Our target is a histidine-containing phosphotransfer (HPt) domain from Gammaproteobacteria, a kind of helical module that relays phosphoryl groups in bacterial signalling. The site lies across its first helices and a later helical stretch, mixing exposed charges with hydrophobic side chains.

The target sequence is: MVVHLDALQLKELKEVLEDEFRVLVETYLQDAVLRLGLMRKAYSEGDNDAGRQAAHSLKGASANLGANQLSALCEKVEHNAKAGNLSGCEELIGQVEAEFGHVKRELTQMIA

The binder is an antibody Fv, which starts as: VH: EVQLQQSGPELVKPGASVKMSCKASGYTFTDFTMHWVKQKPGQGLEWIGYIVPESGETKYNEKFKGKATLTSDKSSSTAYMELSSLTSEDSAVYYCARLSVFRYWGQGTLVTVSA VL: DIVMTQSPATLSVTPGDRVSLSCRASQSVFSNLHWYRQKSHESPRLLIKYAKFRNSGIPSRFSGSGSGSDFTLSINSVEPEDVGVYYCQNTLYNTITFGSGTKLEIK

A model of the two together, with the target as the first chain:
Amino acid sequence: MVVHLDALQLKELKEVLEDEFRVLVETYLQDAVLRLGLMRKAYSEGDNDAGRQAAHSLKGASANLGANQLSALCEKVEHNAKAGNLSGCEELIGQVEAEFGHVKRELTQMIA
Amino acid sequence: EVQLQQSGPELVKPGASVKMSCKASGYTFTDFTMHWVKQKPGQGLEWIGYIVPESGETKYNEKFKGKATLTSDKSSSTAYMELSSLTSEDSAVYYCARLSVFRYWGQGTLVTVSA
Amino acid sequence: DIVMTQSPATLSVTPGDRVSLSCRASQSVFSNLHWYRQKSHESPRLLIKYAKFRNSGIPSRFSGSGSGSDFTLSINSVEPEDVGVYYCQNTLYNTITFGSGTKLEIK
Repeated sequence: MVVHLDALQLKELKEVLEDEFRVLVETYLQDAVLRLGLMRKAYSEGDNDAGRQAAHSLKGASANLGANQLSALCEKVEHNAKAGNLSGCEELIGQVEAEFGHVKRELTQMIA
Repeated sequence: EVQLQQSGPELVKPGASVKMSCKASGYTFTDFTMHWVKQKPGQGLEWIGYIVPESGETKYNEKFKGKATLTSDKSSSTAYMELSSLTSEDSAVYYCARLSVFRYWGQGTLVTVSA
Repeated sequence: DIVMTQSPATLSVTPGDRVSLSCRASQSVFSNLHWYRQKSHESPRLLIKYAKFRNSGIPSRFSGSGSGSDFTLSINSVEPEDVGVYYCQNTLYNTITFGSGTKLEIK
């Protein structure tokens, strides 16, 4: 059983940010798409440091929004890249992309 | 309007315990976490911990484990903090604040520990 | 644990000056950085949330910038009412740490 978004954390963010909550979510979604693209590119080029940086950034941004499963998957990519093993991460990166799809869908519904 | 009304000042002896309250109004008490913050006179802010009123779940700063106990009462919309085995180092103003980004603060409860 | 380092410890200024207060985190906190002002004998007041968003009712002379580990609170024209101690706060992973504060004085 997988929870894609922490409802309590998101309720807090929405209450604290008020009108700016939409801006935070929109910025995150745009940035996440960029970071996923960088992660996939780093994988195809064997660039462990670029993959590590993209994974680290998406990990933190996802944690901010209560996307804890996505953050945990990004942490695994980051750890593999740190070890020079980004080339072994094709399935894991696919899991990151799939989880982002769920997160995107739910966040988009919250700001509709 | 959100309001957090804290209990009055306490003058207590070393070794005793004190329990202070934070009564919430203007929102659904069980929707948001309640945090507690310590401020010694002329000094900075220290986070003590939080309680989730809906579940009773707590999290503490390691420094305050064994010192502070956080509870709440849903029926009265009131959060409580108990400080045990008081010493002069516990003399401070204690604030409650709603959520982790503290938009709303109580007025503070002054605790003075004096022999 | 994430240590928040504020500088300077004390800042003495003339009304109308533009000032900048620094807050540095020992590791990235992303945008989970918030600023408060505390006047003597009052509860702290939230100024800036999530690095750059002014809280409701905060004058436009206050602005925040930065991300990751280096953050700045700017006051573009200091007023006498801005006297107080300014704290930055990290909230990453629901574990809260504060900086030691910057005292702002009018001289």

Numbering runs sequentially along each chain. Antibody residues are marked heavy or light, and all others belong to the target. The structures and binding outcomes are all computed, with no measured affinities behind them.

At the start, the heavy chain faces K11, E12, E15 and E18, while the light chain covers L13, V16, L17 and V23 and reaches across to G60, A63 and N64. Each variant is compared with its parent, the best design so far.

We begin in the framework with light K49V, which is predicted to weaken binding. The parent's lysine lies against V16 and L17 and hydrogen bonds to the V16 backbone. Valine is shorter and has no side-chain donor, a plausible reason for the loss, though the variant has no reliable pose to inspect.

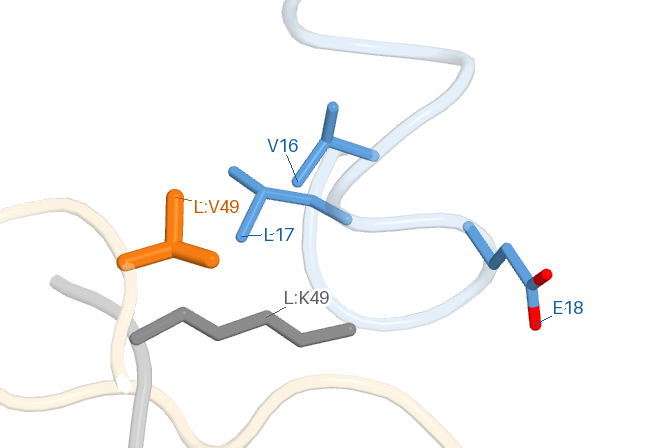
Light K49V near target V16, L17 and E18, with the old side chain gray, the new one orange and target residues blue. In every panel, a dashed line is a polar contact in that particular model; the text follows the consensus of the predictions, so the two can differ.

Heavy D31W + light K49S ranks lower. Tryptophan in CDR-H1 cannot keep the aspartate's salt bridge to K11, and serine probably cannot reach V16 and L17 as lysine does. The pose is uncertain, and we cannot divide the cost between the changes.

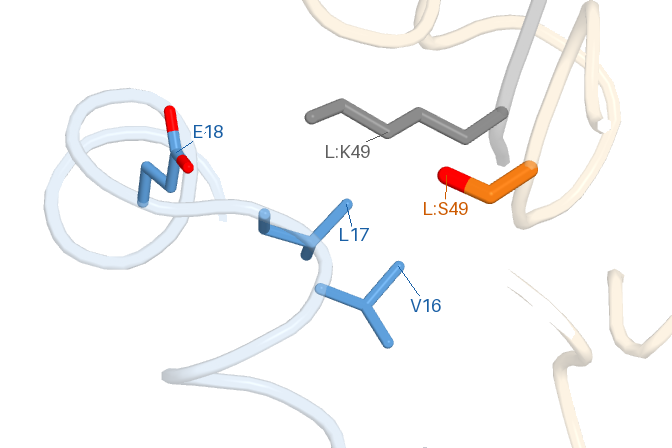
Light K49S beside target V16, L17 and E18.

Light S56G, in CDR-L2, leaves predicted binding about the same. Neither residue holds a lasting contact with the target. Elsewhere, E12 trades its hydrogen bonds with heavy S100 for one to heavy T33, with no net benefit, so we keep the parent.

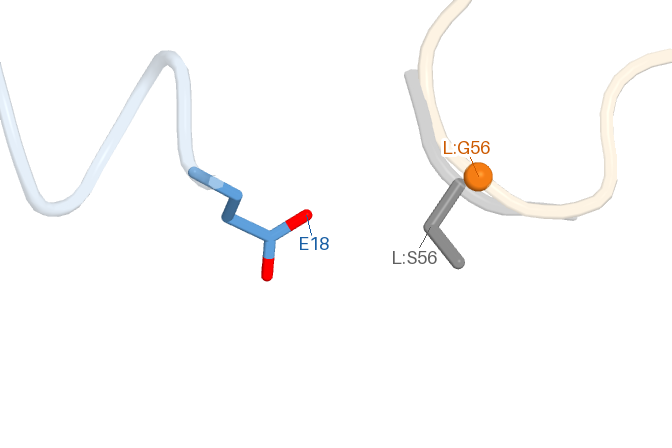
Light S56G, with target E18.

Heavy L99F brings a large predicted loss. This CDR-H3 leucine rests against E12 and E15, and a rigid, bulkier ring may not fit there. That is an inference, since the variant cannot be placed with confidence.

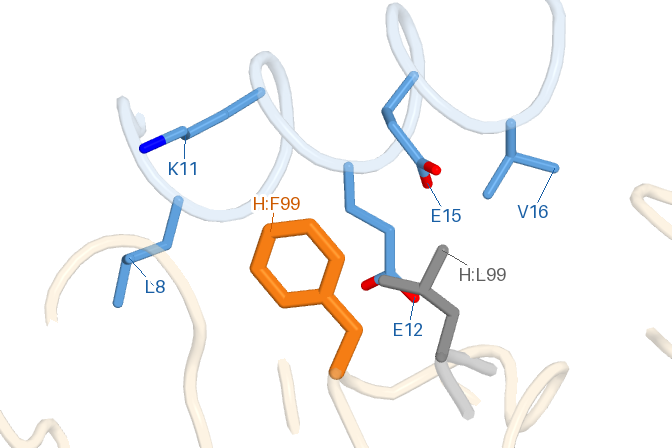
Heavy L99F among target L8, K11, E12, E15 and V16.

Heavy D31H is predicted to impair binding. The aspartate lies against K11 and pairs with its charge, whereas histidine offers no negative charge. The pose is unresolved, but with this change standing alone, the salt bridge looks worth keeping.

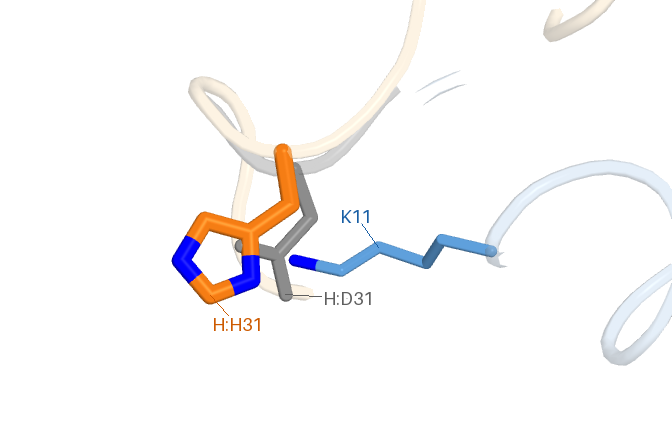
Heavy D31H near target K11, with the variant overlaid on the earlier design's pose.

In CDR-L2, light Y50W ranks lower. Tyrosine covers the hydrophobic patch of L13, V16 and L17. Tryptophan is aromatic too, yet yields no dependable pose, so the fit probably depends on shape as well as hydrophobicity.

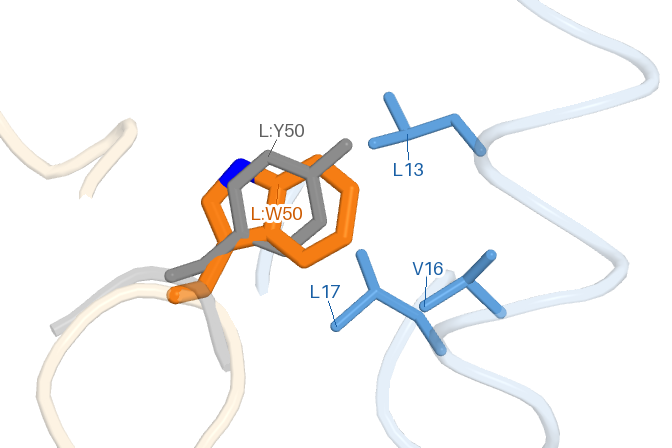
Light Y50W at target L13, V16 and L17.

Light N94K, in CDR-L3, is predicted to strengthen binding and becomes the parent. Asparagine only grazes E12, while lysine makes slight contact with D6 and Q9, bringing a positive charge toward an acid. E12 also switches its hydrogen bonds from heavy S100 to heavy T33. A similar switch earned nothing with light S56G, so the charge may be the better explanation.

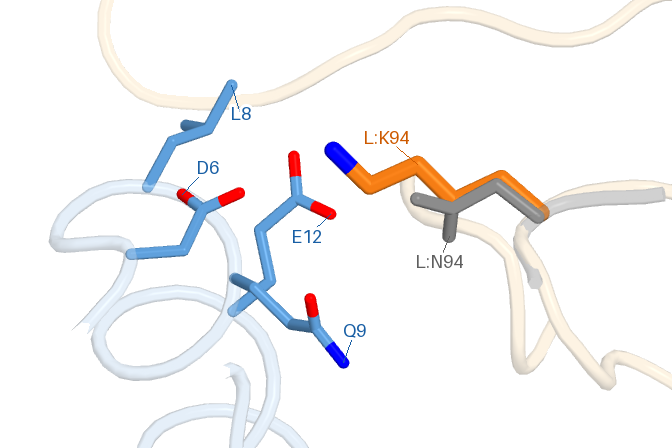
Light N94K near target D6, L8, Q9 and E12.

At the same position, light K94S gives a predicted loss. Serine makes no sustained contact with the target, and the hydrogen bonds from heavy T33 to E12 disappear. Lysine now outranks two short, neutral residues, which suggests that reach and charge are useful here.

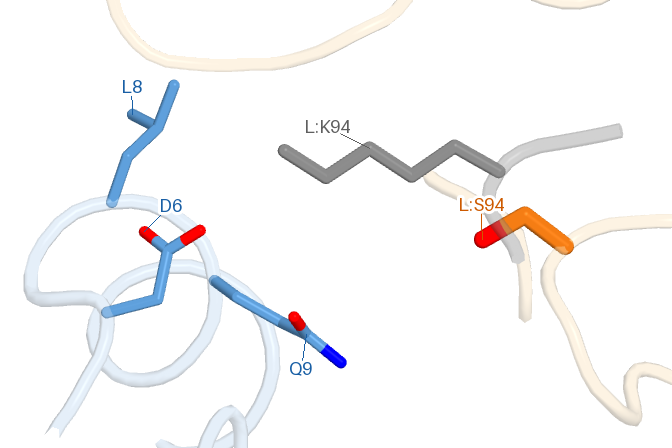
Light K94S with target D6, L8 and Q9.

Heavy S100L + heavy R103Y, both in CDR-H3, is predicted to improve binding, and we carry both forward. Leucine just brushes E12, where the parent's serine has no stable contact. Tyrosine gives up the arginine's salt bridge to E18 and hydrogen bond to the E15 backbone, while light F30 gains contact with H56. These contacts do not explain the gain, and neither change can claim it alone.

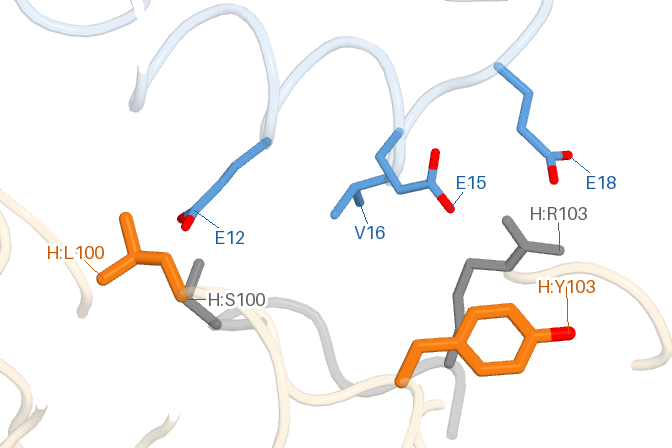
Heavy S100L + heavy R103Y near target E12, E15, V16 and E18.

Heavy D31Q + light K49G ranks far lower. Glutamine removes the charge that pairs with K11, and glycine removes the side chain that meets V16. No trustworthy pose emerges and the effects are inseparable, though the result agrees with the earlier single changes at both positions.

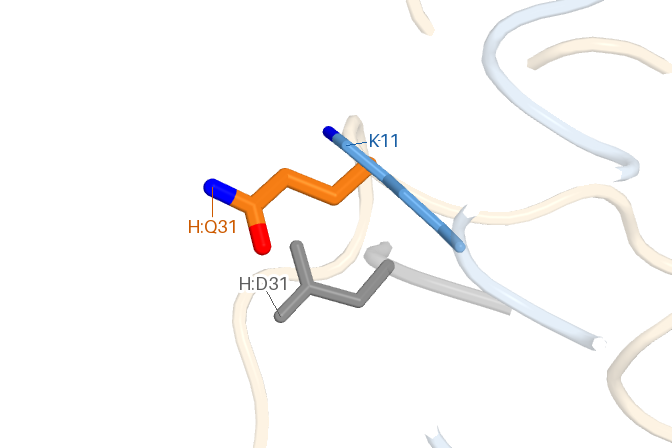
Heavy D31Q facing target K11.

With light N32A, in CDR-L1, we get a predicted gain and a new parent. Asparagine hydrogen bonds to N64, which alanine scarcely touches. The contacts give no clear reason, but a buried polar group pays to shed its water, and this bond may not repay that cost.

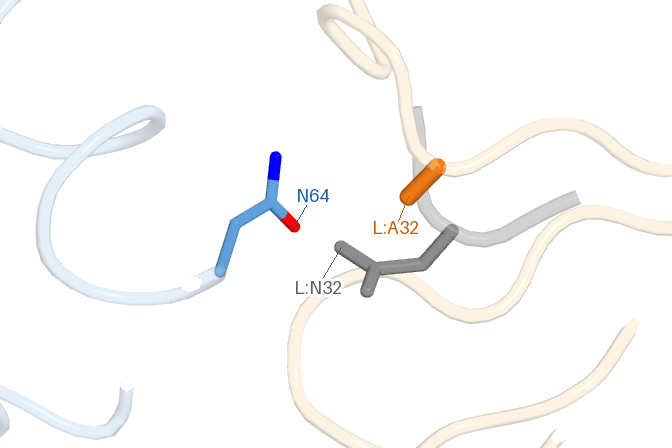
Light N32A beside target N64.

Nearby in the same loop, light F30D ranks higher and is kept. Phenylalanine lies over H56, S57 and G60. Aspartate sits against G60 and A61 and hydrogen bonds to N64, while light S31 also bonds to N64 and light L92 meets A63. The smaller, polar residue seems to let the light chain settle against this helix.

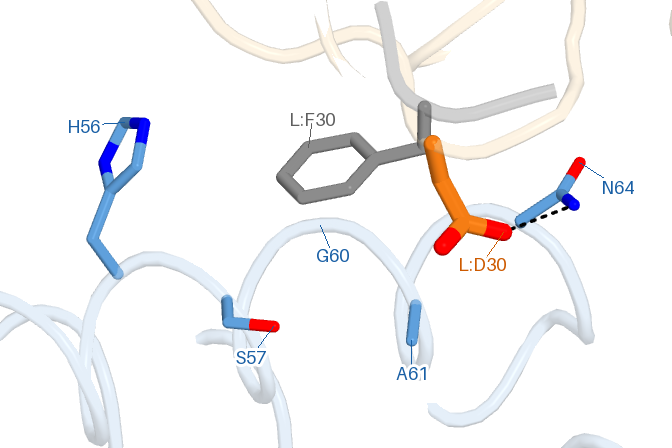
Light F30D with target H56, S57, G60, A61 and N64.

Heavy L99A is predicted to strengthen binding, so it joins the parent. Leucine contacts E12 and E15, and alanine keeps only E12. Heavy T33 now reaches L8, while heavy D31 loses its packing against K11. Alanine above leucine, and phenylalanine far below it, suggest that space here is tight.

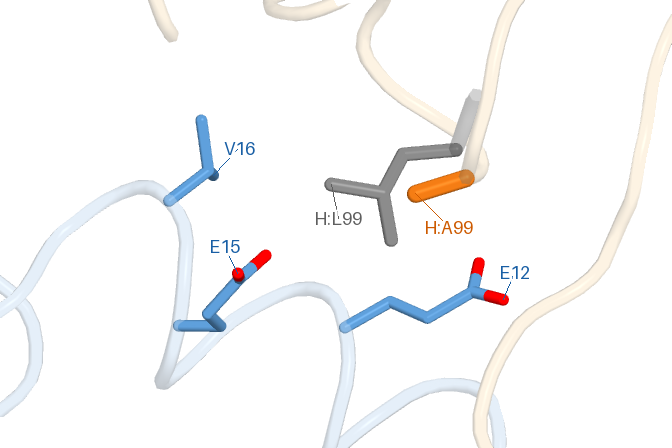
Heavy L99A beside target E12, E15 and V16.

For light K49E, the result is a large predicted loss. Glutamate cannot donate lysine's hydrogen bond to the V16 backbone, and it brings negative charge to an already acidic region. Both could contribute, though we have no credible pose to check.

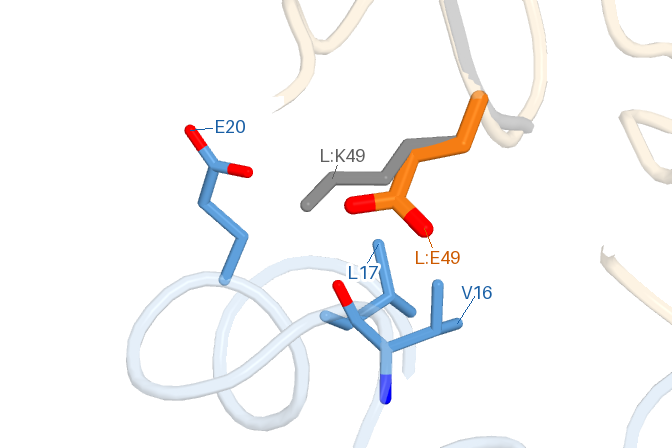
Light K49E near target V16, L17 and E20, with the variant overlaid on the earlier design's pose.

Light R54L, in CDR-L2, ranks level with the parent and is not adopted. Arginine has no persistent contact and leucine only skims E20, as we would expect at the rim of an interface.

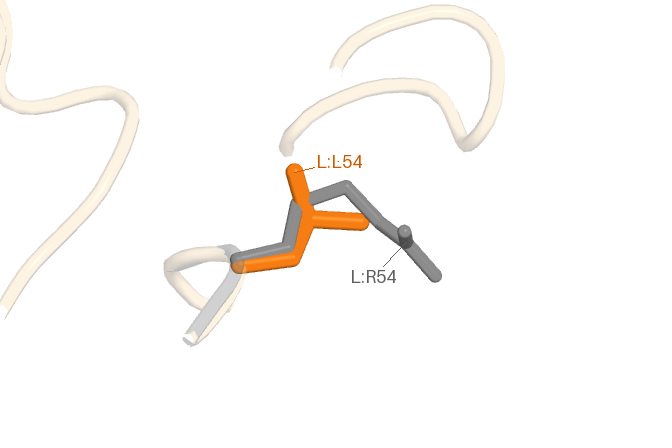
Light R54L, with no target residue close enough to draw.

Light S28H + light Y50P is predicted to weaken binding. In CDR-L1, histidine rests on H56, which serine hardly reaches. Proline keeps the tyrosine's contact with L17 but loses L13. Light K49 gains a salt bridge to E20, yet light D30 loses its hold on A61 and N64, and light F53 leaves L17. Uncovering the hydrophobic patch is a plausible cause, but neither change is isolated.

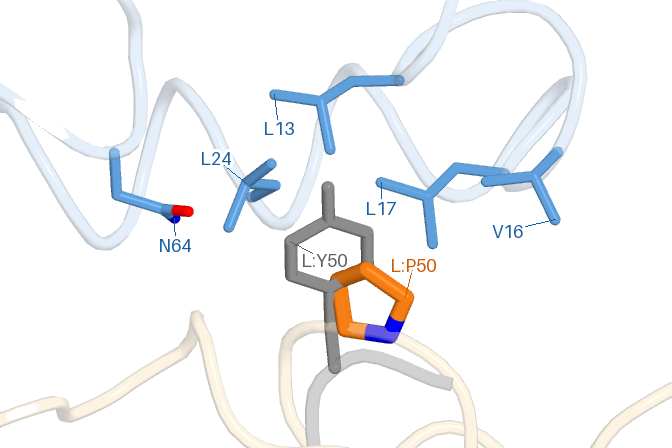
Light Y50P with target L13, V16, L17, L24 and N64.

Heavy Y103S makes no appreciable difference to predicted binding, so tyrosine stays. Both residues only graze V16, which suggests that the earlier paired gain does not depend on an aromatic ring here.

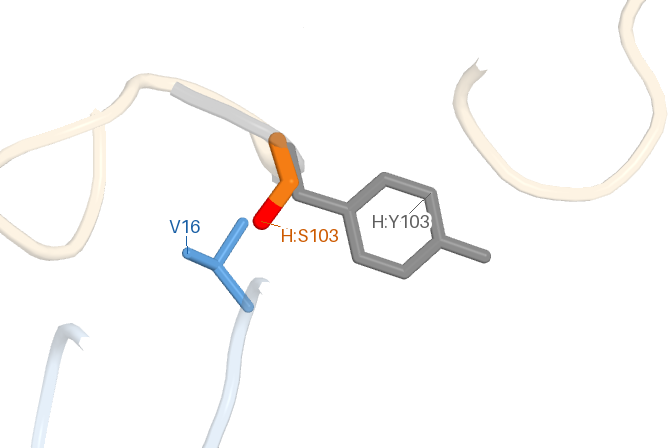
Heavy Y103S near target V16.

The best design overall carries heavy L99A + S100L + R103Y and light F30D + N32A + N94K. It ranks far higher than the start, and its interface is predicted with confidence. In this model, light K94 forms a salt bridge with D6 and light D30 forms one with R35.

Its sequence is: VH: EVQLQQSGPELVKPGASVKMSCKASGYTFTDFTMHWVKQKPGQGLEWIGYIVPESGETKYNEKFKGKATLTSDKSSSTAYMELSSLTSEDSAVYYCARALVFYYWGQGTLVTVSA VL: DIVMTQSPATLSVTPGDRVSLSCRASQSVDSALHWYRQKSHESPRLLIKYAKFRNSGIPSRFSGSGSGSDFTLSINSVEPEDVGVYYCQNTLYKTITFGSGTKLEIK

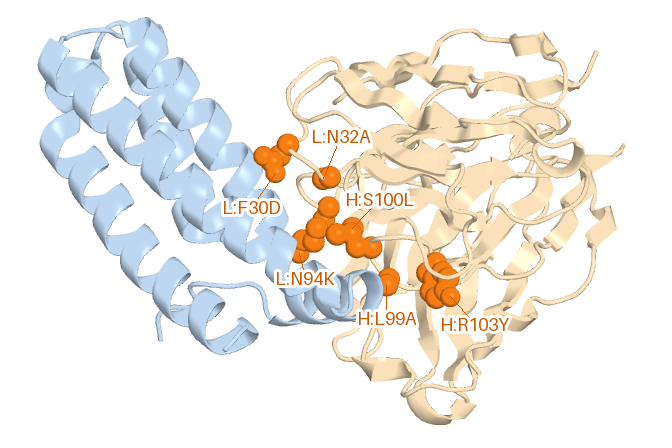
The whole final complex, with the target pale blue, the binder pale orange and side chains that differ from the start as orange spheres.

So what does this target want? The predictions favor a hydrophobic center bordered by matched charges. Light Y50 and light F53 lay aromatic rings over L13, L17 and V23, and light K49 supplies a long side chain that donates a hydrogen bond to the V16 backbone. Around them, the favored design sets acids at heavy 31 and light 30 against K11 and R35, and bases at heavy 98 and light 94 against E15 and D6. Heavy T33 hydrogen bonds to E12, and light D30 and light S31 do the same for N64.

The predictions also favor small side chains at heavy 99 and light 32, even at the price of a contact, while the changes tried singly at light 54, light 56 and heavy 103 matter little. They argue against bulk at heavy 99, reshaping the ring at light 50, removing the charge at heavy 31 or light 94, and putting a short or acidic residue at light 49.